The target is a bacterial four-helix bundle protein, or possibly one domain of it. The site lies mainly on helical surface, where a small hydrophobic patch is bordered by polar and charged side chains. The binder is a nanobody (VHH) with recognition loops CDR1, CDR2 and CDR3.

Target sequence: MTQPSSKYDLEERTAQFGESVIILCRTIKQDSICSPIINQLIRSATSIGANYSEANAASSRKDFSNKIFICKKEAQETRHWLRMLRTALPSLAEPPEPIVSECQELTLIFQKITSSLRQNTGTLKIDKLKI

Starting nanobody: EVQLVESGGGLVQPGGSLRLSCAASGFSVRTSGMAWFRQAPGKEREGVSGINPLIAKTYYADSVKGRFTISSDNAKNTVYLQMNSLRPEDTAVYYCARRRPGGSELLRPSSLDYWGKGTLVTVSS

Co-folded model of the target and the binder:
């Protein structure tokens, strides 16, 4: 019945992802190639949690579903910018596997939520109902 | 609930080595940042090392660079501090701590929200 918020708290998990992308980007020496990529990466990565927070405040099932779709889109875009950043960096570092993997996991989570909403009208696969 | 339990402290001669462990529960080390701090008698608590596993970044105070190595084992939800070439000035109580939400600089105490009880390291001839 009671969900441990730290283990299944998707709002906190998406916020931590955005924070981690910001911290990573602060370690990268800027140049004319990396800067535009970093700008896009930060926008898309932090938008995942922002849109999920809006989904949690949704006033309808349709509004919730739309916001979750945006979360998925932003996660897919973030994965793209992580790949672009890897290509733009010199021979030193790539975006490390853990943050790339986490981005993919978030994408899959949102895909599962959107799929559950489509097949089970009004029922979420995750047992987190509006109160 | 969040708990952090340090172990591995003890008495060691100068030039020796110790490995500290910090077993975490109530949250995931993988998605959080963690840090080691130390406090010698009569001194302020100071940052020693930090790790952010999601971005594979580690941080070290200048006084320990090249001698200490921080690592994590996500499957065991545990963070380690390998301390080599120990010196008498490394004598302190060592604490592990978790990055608080919004904390960005792991070696600053204000970036941490949960602290372990500490483990004593004594380096003495």
């Amino acid at each position: 019945m009671t969900q441990p918020s730290s283990k299944y708290d998707l709002e906190e998990r998406t916020a931590q992802f955005g924070e981690s992308v910001i911290i990573l980007c602060r370690t990268i020496k800027q140049d004319s190639i990396c800067s535009p990529i970093i700008n896009q990466l930060i926008r898309s990565a932090t938008s995942i949690g922002a849109n999920y927070s809006e989904a949690n405040a949704a006033s309808s099932r349709k509004d919730f579903s739309n916001k979750i779709f945006i979360c998925k889109k932003e996660a897919q875009e973030t994965r793209h910018w992580l790949r672009m950043l890897r290509t733009a960096l010199p021979s030193l570092a790539e975006p490390p596997e853990p943050i790339v993997s986490e981005c993919q996991e978030l994408t899959l989570i949102f895909q599962k939520i959107t799929s559950s909403l489509r097949q089970n009208t009004g029922t979420l696969k995750i047992d987190k109902l509006k109160i | 609930e969040v708990q952090l339990v340090e172990s591995g402290g003890g008495l060691v001669q100068p030039g020796g080595s110790l490995r500290l462990s910090c077993a975490a529960s109530g949250f995931s080390v993988r998605t959080s940042g963690m840090a080691w701090f130390r406090q010698a008698p009569g001194k302020e608590r100071e940052g020693v090392s930090g790790i952010n596993p999601l971005i594979a970044k580690t941080y070290y105070a200048d006084s320990v660079k090249g001698r200490f190595t921080i690592s994590s084992d996500n499957a065991k939800n545990t963070v380690y501090l390998q301390m080599n070439s120990l010196r008498p000035e490394d004598t302190a109580v060592y604490y592990c701590a978790r990055r608080r939400p919004g904390g960005s600089e792991l070696l600053r105490p204000s970036s941490l929200d949960y602290w372990g009880k500490g483990t004593l390291v004594t380096v003495s001839s």

Residues are numbered sequentially along each chain, not by an antibody scheme. All structures and binding effects are computed rather than measured, and may be mistaken. Every mutation is in the nanobody, and each mutant is made from and compared with the reference, the best design so far.

## Mutant 1

Thr31→Leu in CDR1 is paired with Gly103→Met in CDR3. Thr31 hydrogen-bonds to target Gln16, while Gly103 grazes target Ile23. The mutant comes out far behind in the prediction, with no reliable placement on the target. Leucine lacks threonine's hydroxyl, so a lost hydrogen bond may contribute.

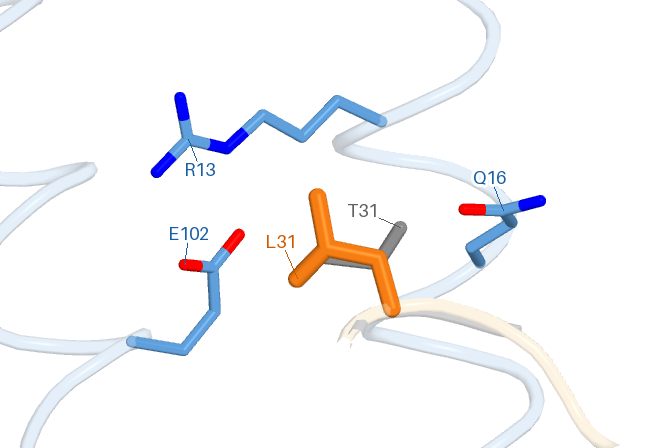
Thr31→Leu overlaid on the reference pose, with the old side chain gray, the new one orange and target Arg13, Gln16 and Glu102 blue. Each close-up shows one of several predicted models, with close polar atoms joined by dashes; the discussion ignores those that don't recur across predictions.

## Mutant 2

This mutant combines Arg30→Tyr in CDR1 with Asn52→Ser in CDR2. Arg30 forms salt bridges with target Glu102 and Glu105, despite the target's positive Arg13 nearby; Asn52 brushes target Ser20 and Ile23. The prediction puts the pair far behind. Its new contacts are uncertain, but tyrosine cannot supply the charge that the glutamates probably favor.

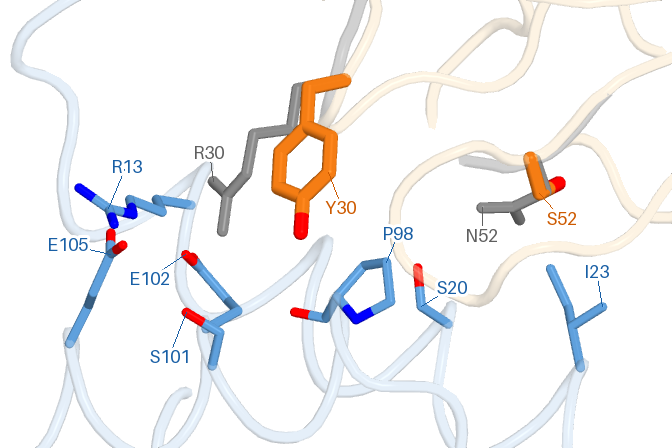
Arg30→Tyr and Asn52→Ser overlaid on the reference pose, near target Arg13, Ser20, Ile23, Glu102 and Glu105.

## Mutant 3

Ile55→His alters a CDR2 residue resting against target Ser20, Ile23 and Leu24, and Gly102→Asn a CDR3 residue whose backbone hydrogen-bonds to target Glu19. The mutant falls far behind in the prediction and finds no dependable orientation. A polar ring may suit the hydrophobic patch poorly, and asparagine may restrict the loop.

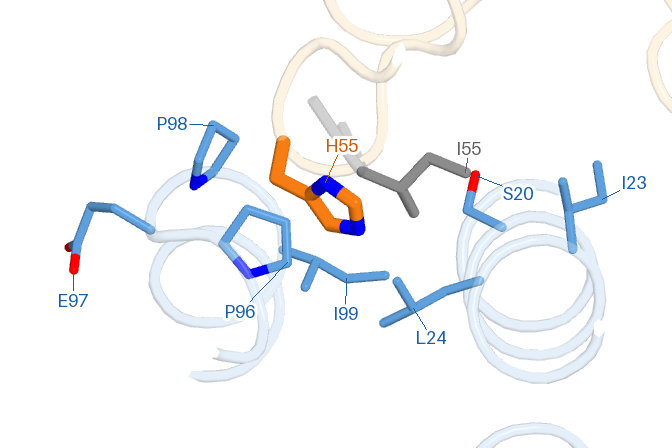
Ile55→His overlaid on the reference pose, near target Ser20, Ile23, Leu24 and Ile99.

## Mutant 4

Gly26→Pro in CDR1 accompanies Gly102→Tyr. Gly26 has no lasting target contact, whereas Gly102 makes the backbone bond to target Glu19. In the prediction, this combination comes out far behind, and its interface is unresolved. Glycine permits backbone angles that other residues resist, so either mutation could distort its loop.

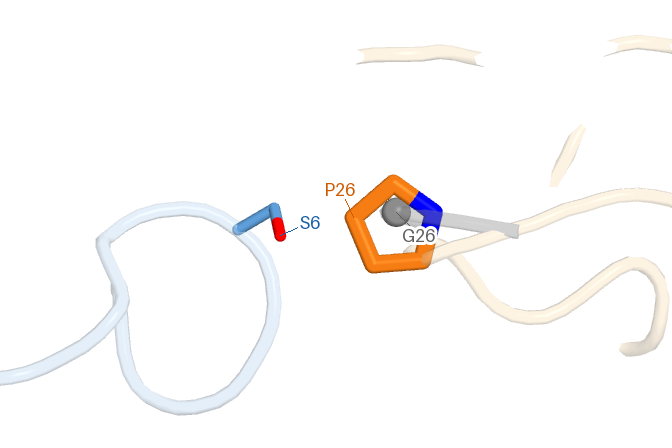
Gly26→Pro overlaid on the reference pose, with target Ser6.

## Mutant 5

The mutations are Asn52→Phe and, in CDR3, Arg108→Glu. Asn52 only skims target Ser20 and Ile23, and Arg108 makes no consistent contact. The mutant comes out ahead in the prediction, and both mutations enter the reference. Phe52 packs against target Ile23, while Glu108 remains unengaged. Added hydrophobic contact is the likely reason, although the charge reversal could also contribute.

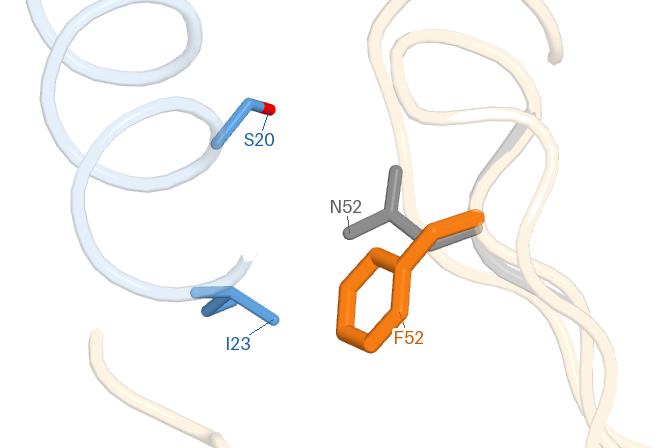
Asn52→Phe beside target Ser20 and Ile23.

## Mutant 6

Ser32→Arg in CDR1 is joined by Ile55→Gln. Ser32 hydrogen-bonds to target Gln16, and Ile55 covers target Ser20, Ile23 and Leu24. The prediction leaves this mutant far behind, without a trustworthy binding geometry. Arginine may be too long to reproduce serine's bond, while glutamine brings an amide to a largely nonpolar surface.

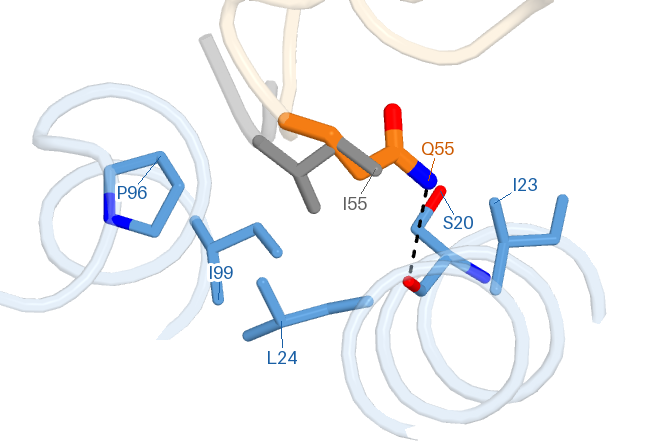
Ile55→Gln with target Ser20, Ile23, Leu24, Pro96 and Ile99.

## Mutant 7

Ala56→Gly in CDR2 comes with Gly103→Val. Neither old residue contacts the target steadily in the current reference. The pair comes out far behind in the prediction. Gly56 just reaches target Pro96, and Val103 has no stable partner, so the contacts do not explain the loss.

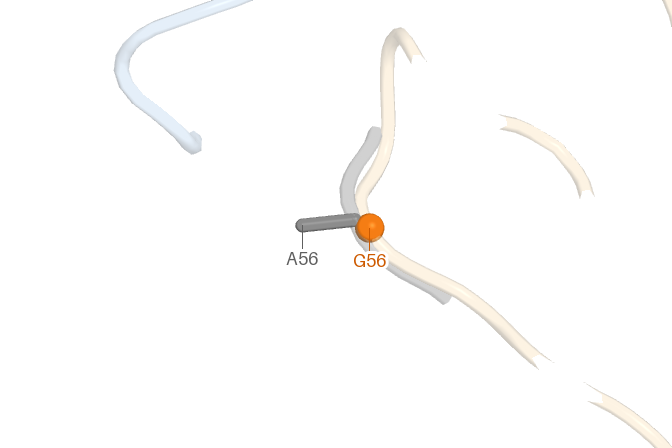
Ala56→Gly, with no target residue close enough to be drawn.

## Mutant 8

Thr31→Arg replaces a hydrogen-bond partner of target Gln16, and Tyr114→Ile a CDR3 residue without regular target contact. This mutant lands far behind in the prediction and cannot be placed with confidence. As with leucine at position 31, losing a small hydroxyl-bearing side chain may be costly, though an indirect effect of Ile114 is possible.

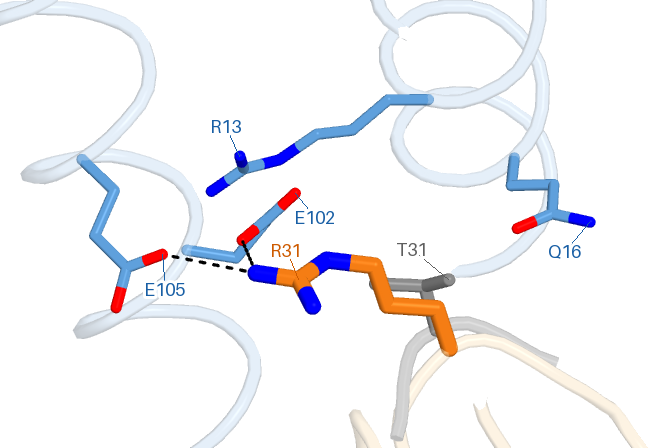
Thr31→Arg with target Arg13, Gln16, Glu102 and Glu105.

## Mutant 9

Here Ile55→Arg is combined with Arg99→Tyr in CDR3. Ile55 sits on target Ser20, Ile23 and Leu24, while Arg99 lies against target Glu19 and forms a salt bridge with it. The prediction places the mutant far behind and yields no convincing complex. Adding charge at the hydrophobic patch and removing it beside the glutamate could both be unfavorable.

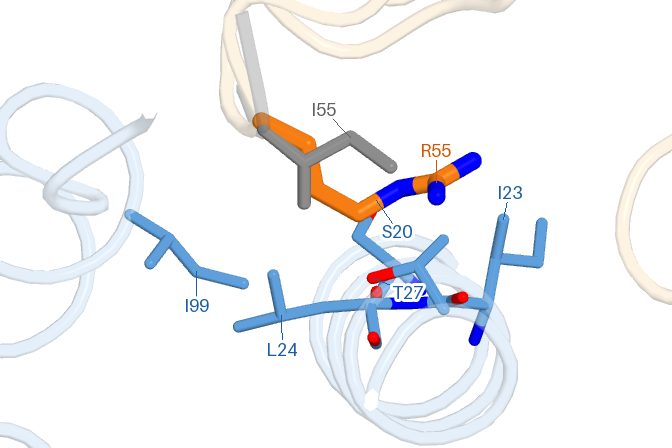
Ile55→Arg overlaid on the reference pose, near target Ser20, Ile23, Leu24, Thr27 and Ile99.

## Mutant 10

Gly26→Asp is paired with Lys57→Ile in CDR2. Gly26 has no steady partner; Lys57 rests on target Thr27 and forms a salt bridge with target Glu94. Coming out ahead in the prediction, this mutant becomes the reference.

Asp26 lightly contacts target Lys7, and Ile57 grazes target Thr27, with the salt bridge gone. Nearby, binder Leu54 and Ile55 both gain packing against target Ile99. The benefit may therefore come from a better seating of CDR2, though neither mutation can be credited alone.

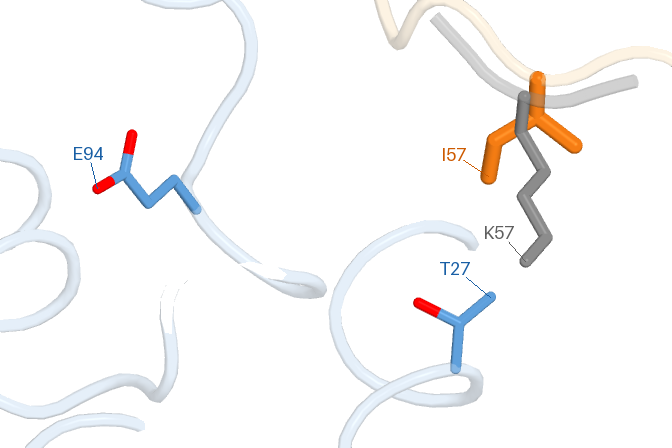
Lys57→Ile with target Thr27 and Glu94.

## Mutant 11

The mutations are Phe27→Leu in CDR1 and Leu54→Tyr in CDR2. Phe27 brushes target Lys7. Leu54 nestles among target Ser20, Pro98, Ile99 and Glu102, and its backbone hydrogen-bonds to that of Ile99. The mutant comes out far behind in the prediction, with its position on the target uncertain. Tyrosine may be too bulky for the space that leucine fills.

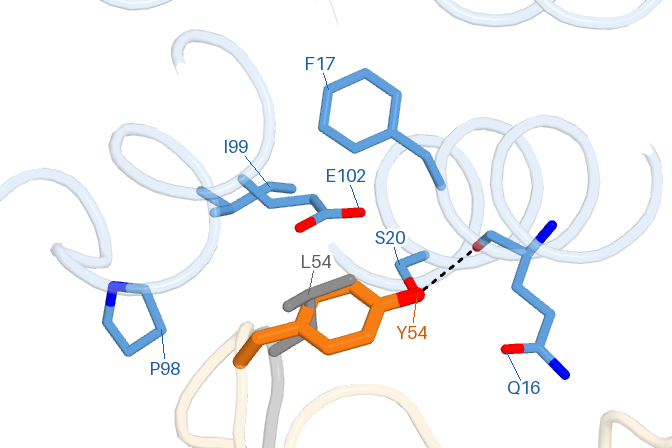
Leu54→Tyr with target Ser20, Pro98, Ile99 and Glu102.

## Mutant 12

Ile55→Phe accompanies Arg99→Tyr. Ile55 now contacts target Ser20, Ile23, Leu24 and Ile99, and Arg99 retains its salt bridge to target Glu19. The prediction puts this mutant behind.

The nanobody adopts a different pose, with Phe55 against target Ser20, Pro98, Ile99 and Glu102, and Tyr99 without a lasting contact. Phenylalanine can still pack, but apparently does not make up for its lost contacts with target Ile23 and Leu24 and the missing salt bridge.

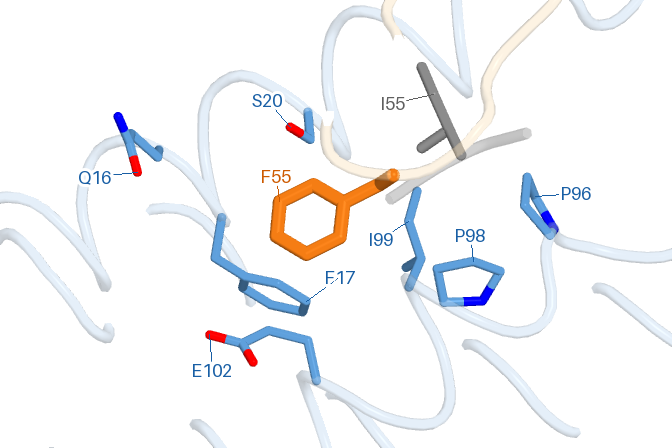
Ile55→Phe with target Ser20, Pro98, Ile99 and Glu102.

## Mutant 13

Leu54→Tyr is now combined with Pro101→Ala in CDR3. Leu54 lies among target Ser20, Pro98, Ile99 and Glu102, while Pro101 skims target Glu12 and Glu19. In the prediction the mutant ends far behind, with no well-defined interface. Similar losses with different companion mutations point toward Tyr54, without isolating it.

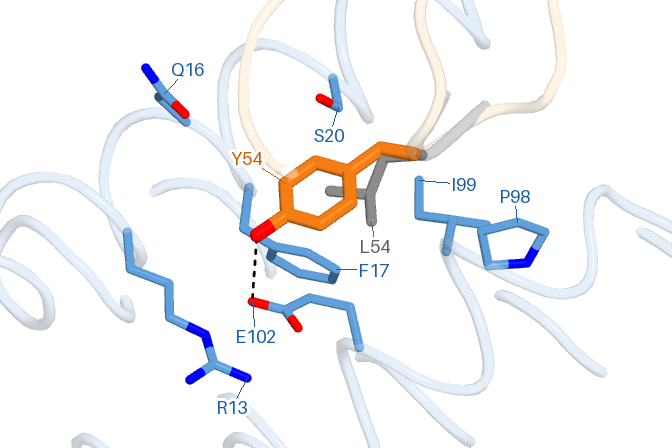
Leu54→Tyr with target Arg13, Gln16, Ser20, Pro98, Ile99 and Glu102.

## Mutant 14

This mutant carries Ser32→Thr and Ala56→Leu. Ser32 hydrogen-bonds to target Gln16, and in the current reference Ala56 rests against target Pro96. The pair comes out ahead in the prediction and is carried forward. Thr32 preserves the hydrogen bond, while Leu56 spans target Pro96 and Pro98. Wider coverage of these nonpolar rings plausibly explains the gain, although threonine may also help.

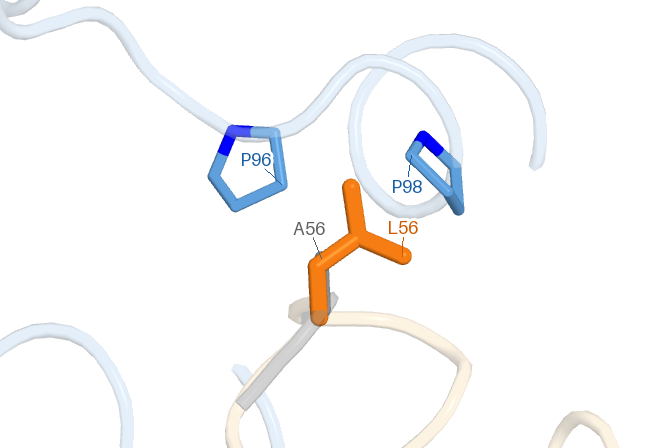
Ala56→Leu beside target Pro96 and Pro98.

## Mutant 15

Arg30→Asp comes with Leu54→Trp. Arg30 pairs with target Glu102 and Glu105, and Leu54 contacts target Ser20, Pro98, Ile99 and Glu102. The prediction sets the mutant far behind.

The pose shifts, leaving Asp30 unengaged and Trp54 hydrogen-bonded to target Ser20. Binder Ile57 gains packing against target Leu24, and binder Glu105 a salt bridge with target Arg26, but binder Thr31 and Thr32 lose their bonds to target Gln16. Charge repulsion and the bulky indole may together displace the loops.

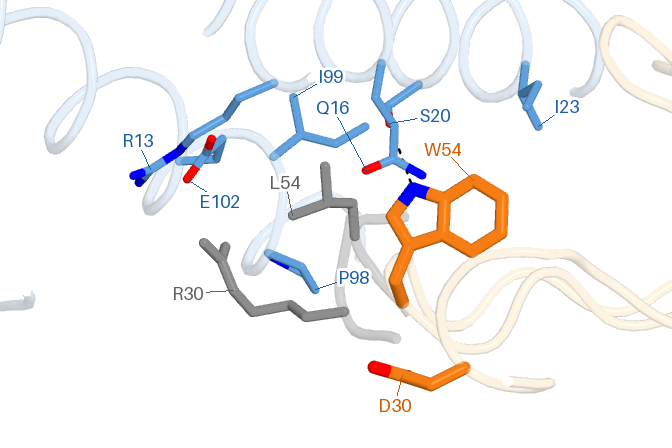
Leu54→Trp and Arg30→Asp with target Arg13, Gln16, Ser20, Ile99 and Glu102.

## The final design

The best design is mutant 14, which carries Gly26→Asp, Ser32→Thr, Asn52→Phe, Ala56→Leu, Lys57→Ile and Arg108→Glu. It comes out far ahead of the start in the prediction, with a confidently modelled interface.

Final sequence: EVQLVESGGGLVQPGGSLRLSCAASDFSVRTTGMAWFRQAPGKEREGVSGIFPLILITYYADSVKGRFTISSDNAKNTVYLQMNSLRPEDTAVYYCARRRPGGSELLEPSSLDYWGKGTLVTVSS

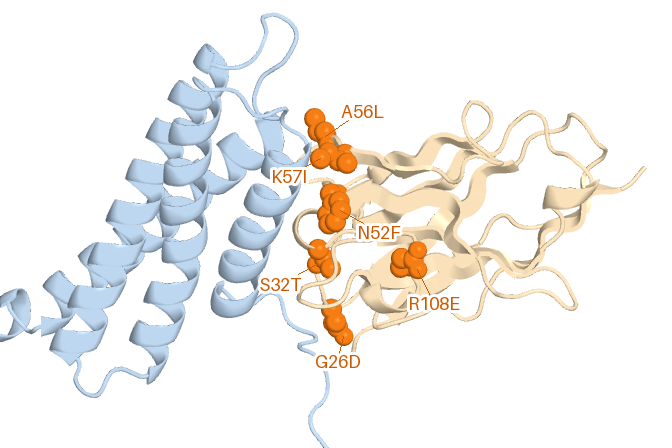
The final complex, with the target pale blue, the binder pale orange and side chains that differ from the start as orange spheres.

Because the mutations come in pairs, preferences at single positions remain inferences. The predictions favor a hydrophobic CDR2: Phe52 against target Ile23, Leu56 over target Pro96 and Pro98, and branched aliphatic residues between them. Leu54 fits beside target Pro98 and bonds to the backbone of target Ile99, while Ile55 covers target Ile23, Leu24 and Ile99.

Around this core, they favor matched polar groups. Binder Arg30 supplies positive charge to target Glu102 and Glu105, and small hydroxyl-bearing residues at binder positions 31 and 32 bond to target Gln16. In CDR3, Arg99 and the Gly102 backbone engage target Glu19, while Ser104 rests on target Ile23.

The predictions disfavor binders with large aromatics at position 54, polar or charged residues at 55 (and perhaps phenylalanine), or larger residues in place of Gly102 and Gly103. They likewise disfavor giving up the hydroxyls at 31 and 32 or the positive charges at 30 and 99.